# An antibody Fv against a Bacteroidales RluA family pseudouridine synthase

The starting design was an antibody Fv that sat across two helical stretches and the loop between them in its target, an RluA family pseudouridine synthase from Bacteroidales (possibly just one domain of it). All structures and binding effects described here were predicted by computation, and none was measured at the bench.

Target: MKVTVNRTTVELFEGARSQHAVLRYLVHRRLGAALLRRGRIFDAQGHEIGLDAPLREGQIIKFKIPK

Starting design: VH: EVKLVESGGGLVKLGGSLKLSCAASGFTSNDGEESWVRQTPEKRLELVAAINLLLNEPYYPDTVKGLFTISRDNAKNTLYLQMSRLKSEDTALYYCTRDLDDYDLLMDESYWGQGTSVTVSS VL: DIVLTQSTSSLSASLGDRVTITCRASQDVRKFLSWYQQRPDGTVKLLIYYSSNLLSGVPSRFSGSGSGTDYSLTITNLEQEDIATYFCQQLYRSPPYTFGGGTKLEIK

Backbone model:
């Protein structure tokens, strides 16, 4: 299953949740997993979603950390 | 009460192999990140392997990539480090660590064992 | 890799003193910086995470501060049990998370 986080497409196992997508994105960007704890996740429509949100093939999500 | 206990260290010849174990107890879940961190004779701390328990994916710094392998036996709640082609610079005290978080409280937790000593001799 | 420099490798102080240990990162770590205490017996404990958050059970005489590339750990009213080596760790970039070289604190 492929999902896009911020502008990076990541490959996930079937049944993966938003937290798995963000963690995969962090690994790809060589960013620490600790950032997940301080970040917020949004769908393509700008709605905030939780760590356990289900994902679909080709879905786009945004991940932001506080300034 | 959580506990991490390392074992399997010892004296090993240059070019040899060694497998370290870390038995975990008292943890209520198998999420977070487990790792091996070594302390050199010069007292520097270096991460040498980690595995994210949610992704079940290991990662390594370049210094040991292809030489060390981290693995986990979920039934035994035990983390392993297989080391091969050991060099003198691999002489260190090897700690097992487990990092957890409480996302709702924005709290970090980090647990360390007492370490197991590895000495690589020529 | 992000290099963390603890410019003081060894520090001597008297009981009751205030000491400050510094950690400089080679790039901005966005406050993803932790402080650890390693006691002489080798026991390692987390003291502070996210630059300034004190872990539960850590005495309030410990405090952390900093942002960007410059961080510090301050111990007030130094006690005998505070004899240890103190390490900073950045958690902003991986692999690997990196550690400072440590600052060994001794009593005069």
């Amino acid at each position: 299953m492929k999902v896009t986080v911020n502008r990076t497409t990541v490959e996930l196992f079937e049944g993966a949740r938003s937290q798995h997508a963000v963690l995969r994105y962090l690994v790809h960007r060589r960013l620490g997993a600790a950032l997940l704890r301080r970040g917020r996740i949004f769908d393509a429509q700008g709605h905030e979603i939780g760590l356990d949100a289900p994902l679909r093939e080709g879905q786009i999500i945004k991940f932001k950390i506080p300034k | 009460e959580v506990k991490l206990v390392e074992s399997g260290g010892g004296l090993v010849k240059l070019g040899g192999s060694l497998k370290l174990s870390c038995a975990a107890s008292g943890f209520t879940s198998n999420d977070g990140e487990e790792s091996w961190v070594r302390q050199t004779p010069e007292k520097r701390l270096e991460l040498v392997a980690a595995i994210n328990l949610l992704l079940n994916e290991p990662y390594y710094p370049d210094t040991v990539k292809g030489l060390f392998t981290i693995s986990r036996d979920n039934a035994k709640n035990t983390l392993y480090l297989q080391m091969s082609r050991l060099k003198s610079e691999d002489t260190a005290l090897y700690y097992c660590t487990r990092d957890l978080d409480d996302y709702d409280l924005l709290m970090d937790e980090s647990y360390w064992g007492q370490g197991t000593s590895v000495t690589v001799s020529s | 890799d992000i290099v963390l420099t603890q410019s003081t490798s060894s520090l001597s102080a008297s009981l009751g003193d205030r000491v400050t240990i510094t950690c400089r990162a080679s790039q901005d770590v966005r406050k993803f910086l932790s402080w650890y205490q390693q006691r002489p017996d080798g026991t390692v404990k987390l003291l502070i995470y996210y630059s300034s958050n004190l872990l539960s059970g850590v005495p309030s005489r410990f405090s952390g501060s900093g942002s960007g590339t410059d961080y510090s750990l301050t111990i007030t009213n130094l006690e005998q049990e505070d004899i240890a080596t103190y390490f900073c760790q950045q958690l902003y970039r991986s692999p690997p998370y990196t550690f400072g070289g440590g600052t060994k604190l001794e009593i005069k």

Numbering runs sequentially along each chain, without an antibody scheme. Heavy-chain CDR-H2 lay against the target helix bearing H20, L23 and R24, while CDR-H3 gathered around target R37. Light-chain CDR-L3 followed the target's R30–G32 loop, and CDR-L1 and CDR-L2 covered the helical face bearing R38. Each variant was built on the best design so far, the working design.

## CDR-L3 and the surroundings of target R37

The first variant was heavy-chain Y103D + light-chain R93F + light-chain S94P. Y103 had rested on target L36, R37 and L51. R93 had lain against target L31 and hydrogen-bonded to the R29 backbone, and S94 had made a backbone hydrogen bond with target R30. The modelled interaction got much weaker, and the Fv could not be placed reliably. Proline lacks an amide hydrogen and aspartate suits leucine neighbours poorly, so either may have contributed.

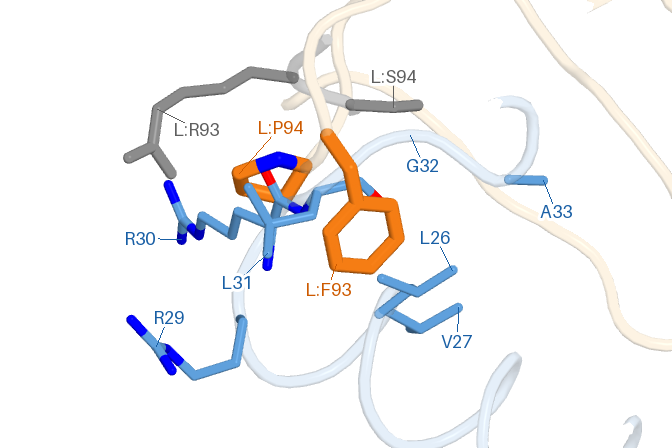
Light-chain R93F + S94P overlaid on the earlier pose beside target R29–G32, with old side chains gray, new ones orange and target residues blue. The close-ups each come from a single predicted structure, whose polar contacts are dashed; the description keeps to bonds found in a majority of the models.

Next came heavy-chain D108S + light-chain N53Y + light-chain Y92R. D108 had formed a salt bridge with target R37, and N53 had grazed R38. Y92 had covered target L31 and L35 while pairing with G32 backbone to backbone. This was predicted to destabilize the complex severely, leaving its geometry uncertain. Losing an acid and adding an arginine probably suited this basic surface badly.

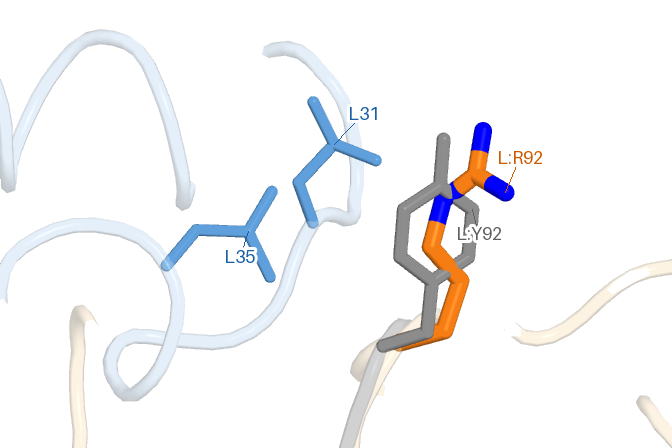
Light-chain Y92R overlaid on the earlier pose, with target L31 and L35.

Heavy-chain D101K + light-chain Y50D replaced an aspartate that had packed and salt-bridged with target R37 and a tyrosine that had leaned on R38. The predicted effect was about neutral, and the working design stayed. K101 lay against target A34, while D50 took up a salt bridge with R37. Heavy-chain L106 also settled against R37, and light-chain R30 hydrogen-bonded to the target's R38 backbone. Moving the acid between chains may have compensated for the lysine.

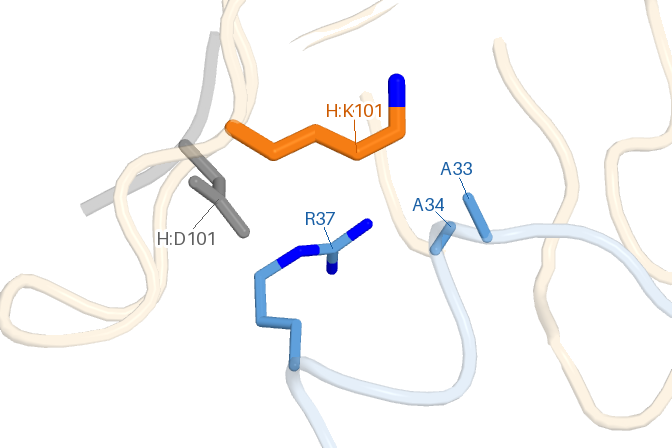
Heavy-chain D101K with target A33, A34 and R37.

## CDR-H2 and the light-chain contacts

In heavy-chain L54D + light-chain Y50W + light-chain N53W, L54 had sat on target L23, Y50 had lain against R38, and N53 had brushed that same arginine. The variant was expected to be a far weaker binder, with no dependable binding mode. A carboxylate against leucine, or crowding by the tryptophans, could explain it.

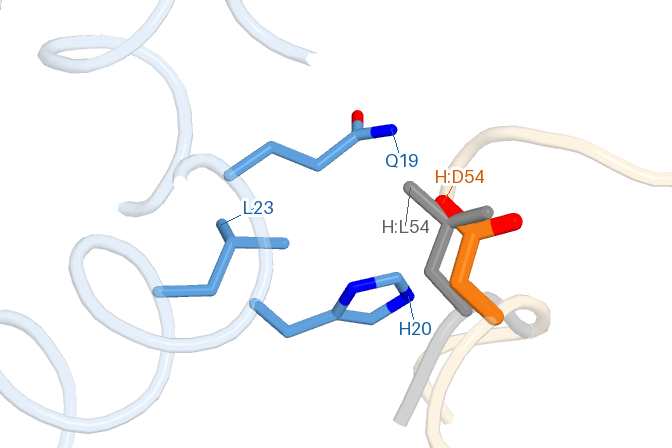
Heavy-chain L54D overlaid on the earlier pose, with target Q19, H20 and L23.

Heavy-chain L55A + light-chain Y49H + light-chain Y97H altered a leucine resting on target H20 and L23, a framework tyrosine just reaching R38, and a tyrosine that had covered G32 and hydrogen-bonded to the A33 backbone. The predicted effect was strongly negative, and no clear pose emerged. The smaller side chains plausibly left gaps on both sides of the interface.

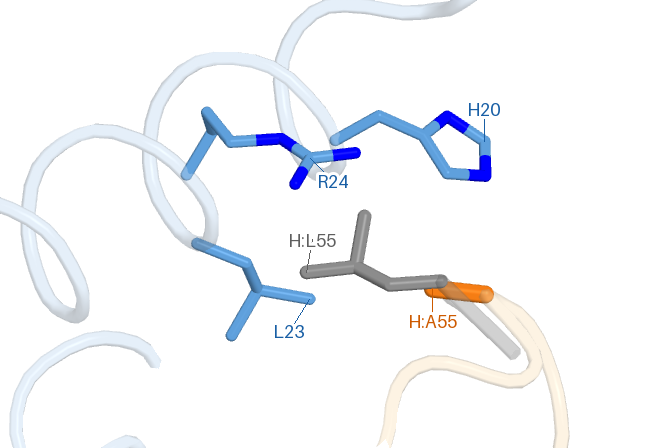
Heavy-chain L55A overlaid on the earlier pose, with target H20, L23 and R24.

Heavy-chain L55D + light-chain F32K + light-chain Y97F changed that same leucine and Y97, along with the phenylalanine spanning target A34, L35 and R38. The modelled interaction weakened sharply and the placement became unreliable. Charges had replaced nonpolar contacts, with the lysine likely facing R38, although the loss of the Y97 hydroxyl could not be assessed separately.

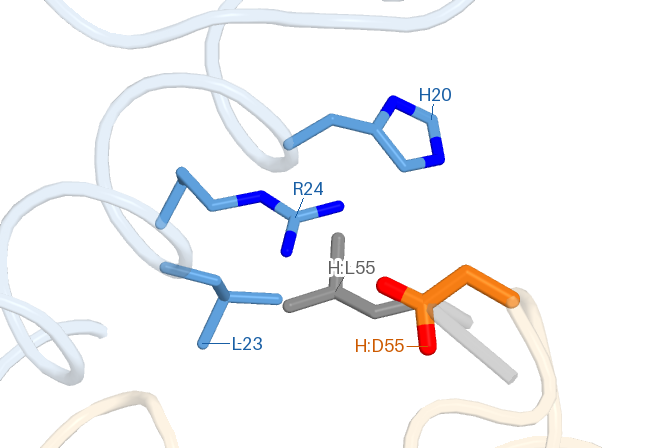
Heavy-chain L55D overlaid on the earlier pose, with target H20, L23 and R24.

## The helical face around target R37 and R38

Heavy-chain Y103F + light-chain F32L + light-chain Y50F acted on the rings over target L36, R37 and L51, over A34, L35 and R38, and beside R38, respectively. It was expected to be a weaker binder, and its contacts were uncertain. Hydrophobicity alone seemed insufficient, so ring shape or the tyrosine hydroxyls may have mattered.

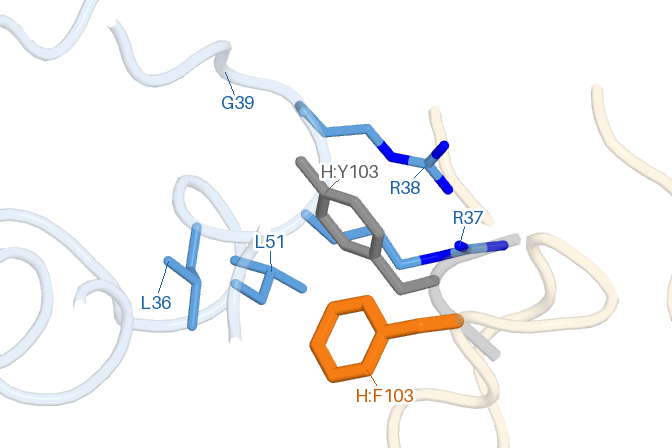
Heavy-chain Y103F with target L36, R37, R38 and L51.

In heavy-chain L106V + light-chain Y50I + light-chain P95A, only Y50 had made substantial contact, with target R38. L106 had skimmed target R37 and R38, and P95 had skimmed R30. The substitutions were predicted to destabilize the complex greatly, with no trustworthy pose. Since the Y50 ring had been dispensable in the Y50D variant, its loss was an incomplete explanation, and altered loop shapes may have contributed.

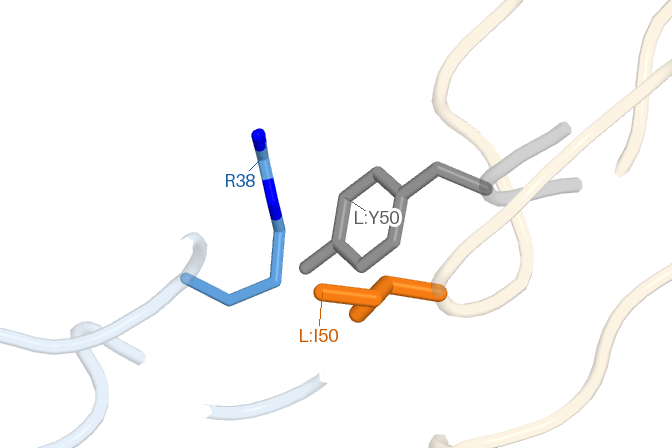
Light-chain Y50I with target R38.

Light-chain F32V + light-chain N53E exchanged the ring over target A34, L35 and R38 and the asparagine at the edge of R38. The predicted effect was negative, and the arrangement was poorly defined. Valine probably could not cover the same surface, and any attraction from the new acid did not rescue the pair.

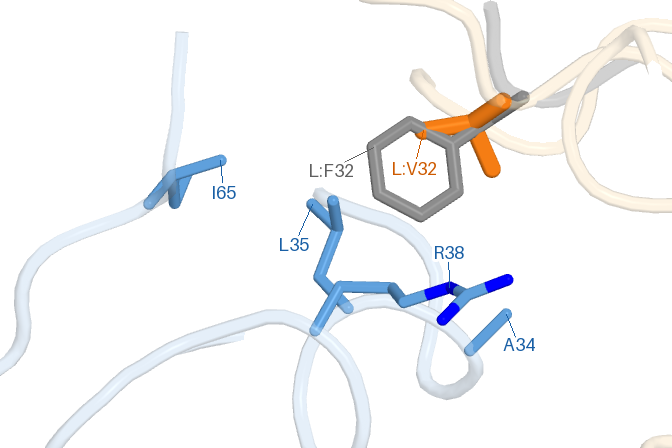
Light-chain F32V with target A34, L35, R38 and I65.

## CDR-H3 and its neighbouring loops

Heavy-chain D108E + light-chain R93L lengthened the acid paired with target R37 and removed the arginine contacting L31 and the R29 backbone. The modelled interaction got far weaker, with no settled orientation. The salt bridge may have depended on reach as well as charge, but leucine also gave up arginine's side-chain hydrogen bonding.

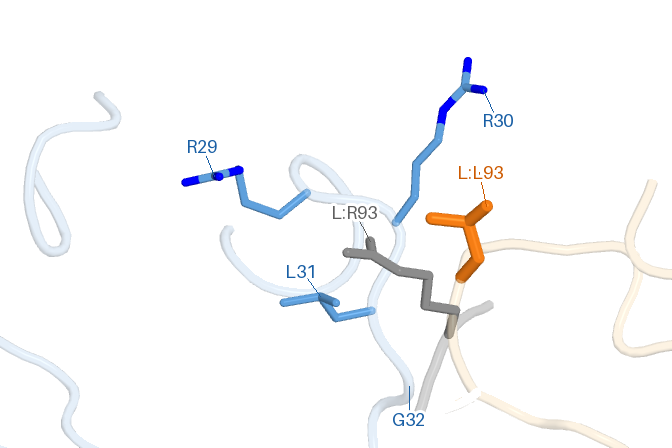
Light-chain R93L with target R29, R30, L31 and G32.

Heavy-chain L100V + heavy-chain Y103L + light-chain Y92A changed a leucine with no lasting target contact and the tyrosines over target L36, R37 and L51 and over L31 and L35. A much weaker binder was expected, and the pose was doubtful. Removing both rings probably cost too much buried surface.

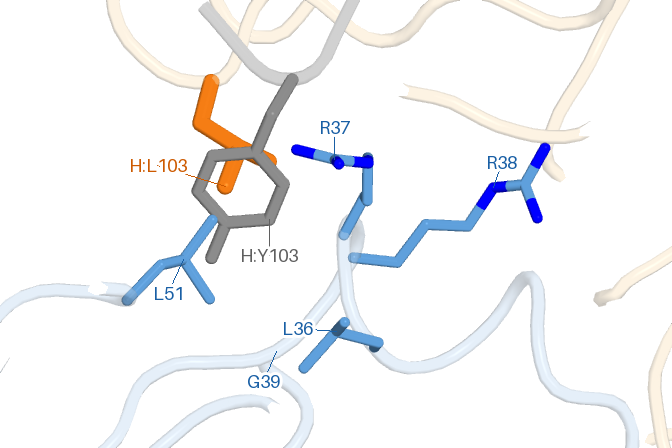
Heavy-chain Y103L with target L36, R37, R38 and L51.

Heavy-chain L54Y + heavy-chain D101N enlarged the leucine on target L23 and neutralized an aspartate paired with R37. The predicted effect was heavily negative, and the complex had no convincing geometry. Tyrosine may have been too bulky, while asparagine lost the charge without offering extra packing.

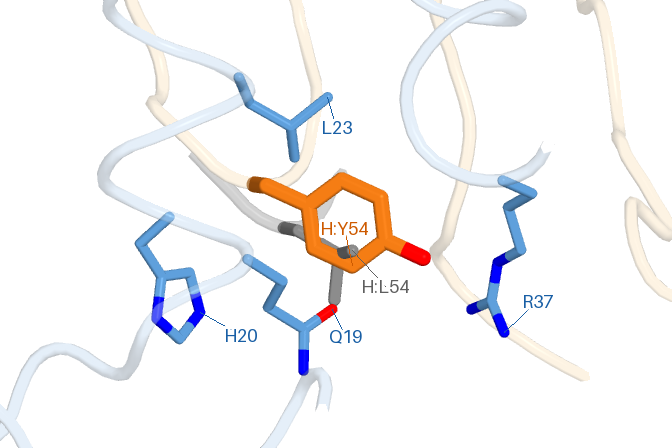
Heavy-chain L54Y with target Q19, H20, L23 and R37.

Heavy-chain N52S + light-chain Y92S trimmed an asparagine that had only brushed target L23 and the tyrosine covering L31 and L35. The pair was predicted to destabilize the complex drastically, leaving its contacts unresolved. Y92 was the likelier cause given its broader contact, though N52 might have supported CDR-H2.

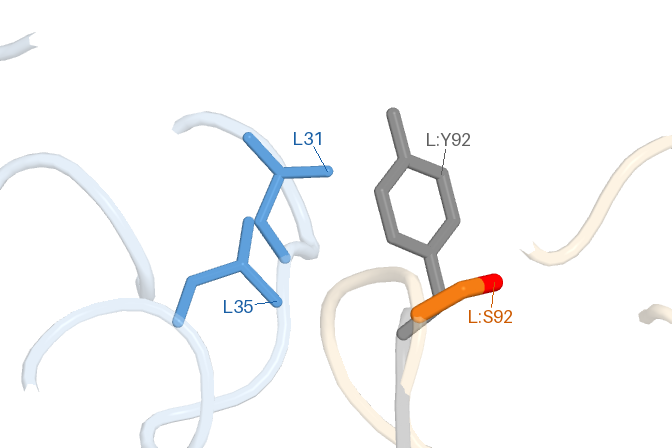
Light-chain Y92S overlaid on the earlier pose, with target L31 and L35.

Heavy-chain D31N + heavy-chain D101Y + light-chain L91D followed. D31 had made no steady contact, D101 had packed and salt-bridged with target R37, and L91 had rested on A34. The modelled interaction got stronger, and this variant became the working design.

Y101 lay against target R37, N31 just reached Q19, and D91 lightly touched G32, A34 and L35. Light-chain Y97 lost its contacts with target G32 and A33. An aromatic ring can pack well along arginine, and heavy-chain D108 still supplied a counter-charge. D91 may also have suited the positively polarized start of the helix, but none of these substitutions was tested alone.

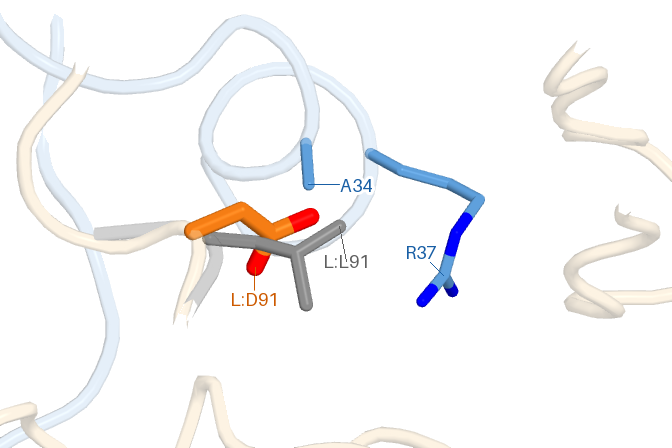
Light-chain L91D with target A34 and R37.

## CDR-H2 along the target's H20–V27 helix

Heavy-chain E57Y + light-chain L55A replaced a glutamate salt-bridged to target R24 and a leucine with no persistent target contact. The pair was predicted to stabilize the complex, and both substitutions were carried into the working design. Y57 lay across target R24 and V27, while A55 still made no steady contact. The broader packing probably outweighed the lost salt bridge, though an indirect effect of the alanine remained possible.

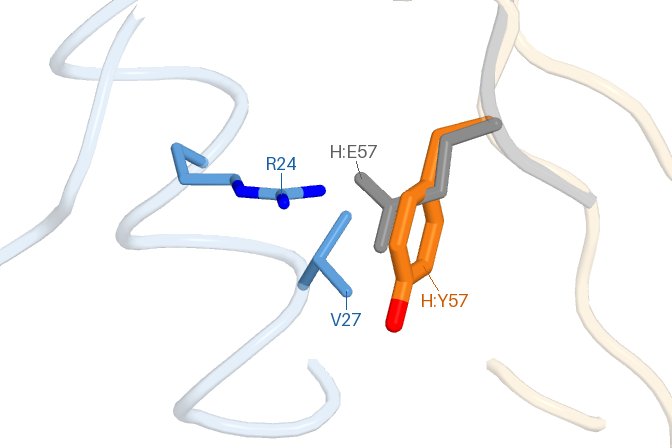
Heavy-chain E57Y with target R24 and V27.

Heavy-chain Y57L + light-chain R30Y changed that new tyrosine and an arginine that had rested on target I65 and hydrogen-bonded to the P66 backbone. The predicted effect was negative. L57 kept target V27 but lost R24, and Y30 found no stable contact. Light-chain R93 regained its hydrogen bond to the target's R29 backbone, apparently too little to offset losses at both sites.

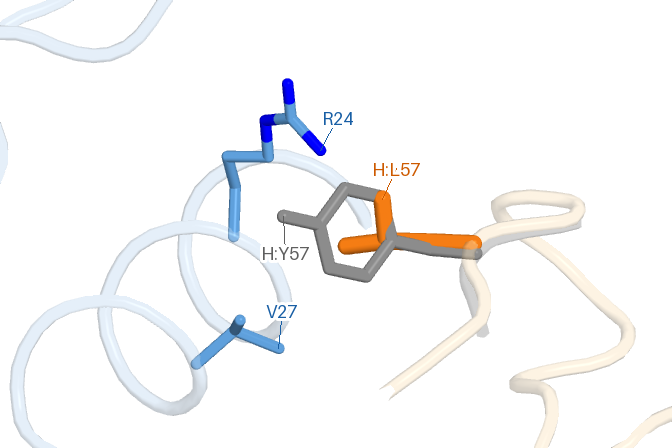
Heavy-chain Y57L with target R24 and V27.

In heavy-chain L55T + light-chain F32D + light-chain S94N, L55 had by then been touching target R24 as well as H20 and L23. F32 had covered target A34, L35 and R38, and S94 had paired with the R30 backbone. The variant was expected to be a much weaker binder and could not be positioned with confidence. Even beside an arginine, an acid seemed a poor replacement for the F32 ring, although threonine probably sacrificed packing too.

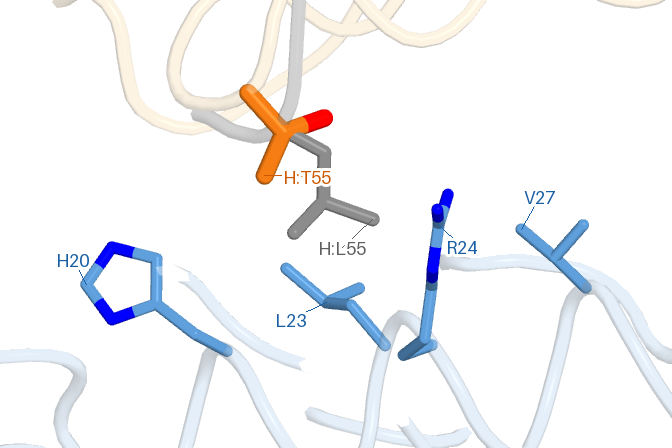
Heavy-chain L55T overlaid on the earlier pose, with target H20, L23, R24 and V27.

Heavy-chain L55W + heavy-chain D108Y + light-chain Y92M altered that same leucine, the acid paired with target R37, and the ring over L31 and L35. The modelled interaction became far weaker, with no reliable pose. Tryptophan may have overfilled its site, and with Y101 already present, D108Y removed the remaining salt bridge to R37.

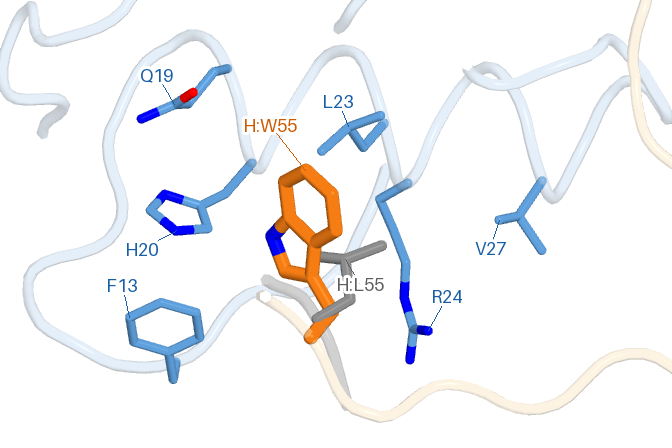
Heavy-chain L55W overlaid on the earlier pose, with target H20, L23, R24 and V27.

## What this target wants from a binder

The best design overall carried heavy-chain D31N + E57Y + D101Y and light-chain L55A + L91D. It was expected to be a far stronger binder than the start, with moderate confidence in its modelled interface.

Final design: VH: EVKLVESGGGLVKLGGSLKLSCAASGFTSNNGEESWVRQTPEKRLELVAAINLLLNYPYYPDTVKGLFTISRDNAKNTLYLQMSRLKSEDTALYYCTRDLYDYDLLMDESYWGQGTSVTVSS VL: DIVLTQSTSSLSASLGDRVTITCRASQDVRKFLSWYQQRPDGTVKLLIYYSSNLASGVPSRFSGSGSGTDYSLTITNLEQEDIATYFCQQDYRSPPYTFGGGTKLEIK

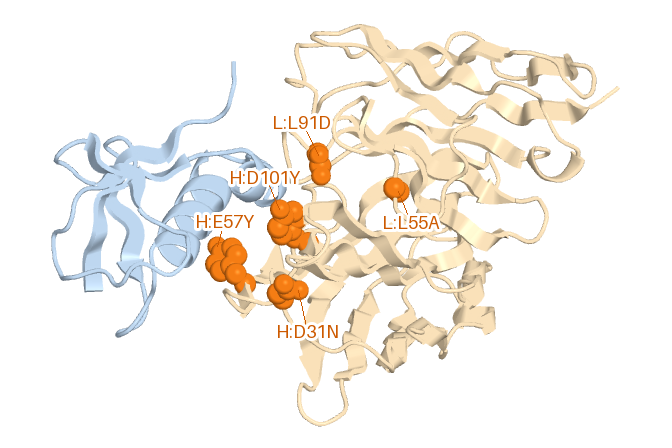
The whole final complex, with the target pale blue, the binder pale orange and side chains that differ from the start as orange spheres.

The predictions favored covering the target's arginines with aromatic rings while keeping a well-placed acid. On the heavy chain, that meant Y57 across target R24 and V27, and Y101 with D108 at R37. They also favored leucines at heavy-chain 54 and 55 against target L23, and Y103 on L51.

On the light chain, they favored F32 over target A34, L35 and R38, Y92 over L31 and L35, and R30 reaching I65 and P66. R93 and S94 held the target's R30–G32 loop through packing and backbone hydrogen bonding. Y50 remained against target R38, though aspartate was tolerated there alongside heavy-chain D101K. Heavy-chain K65 sat near target R30, a possible repulsion that went untested.

The predictions argued against shrinking or charging the main nonpolar contacts, enlarging the CDR-H2 leucines, or replacing heavy-chain D108. Because every variant combined substitutions, these preferences remained inferences about individual positions.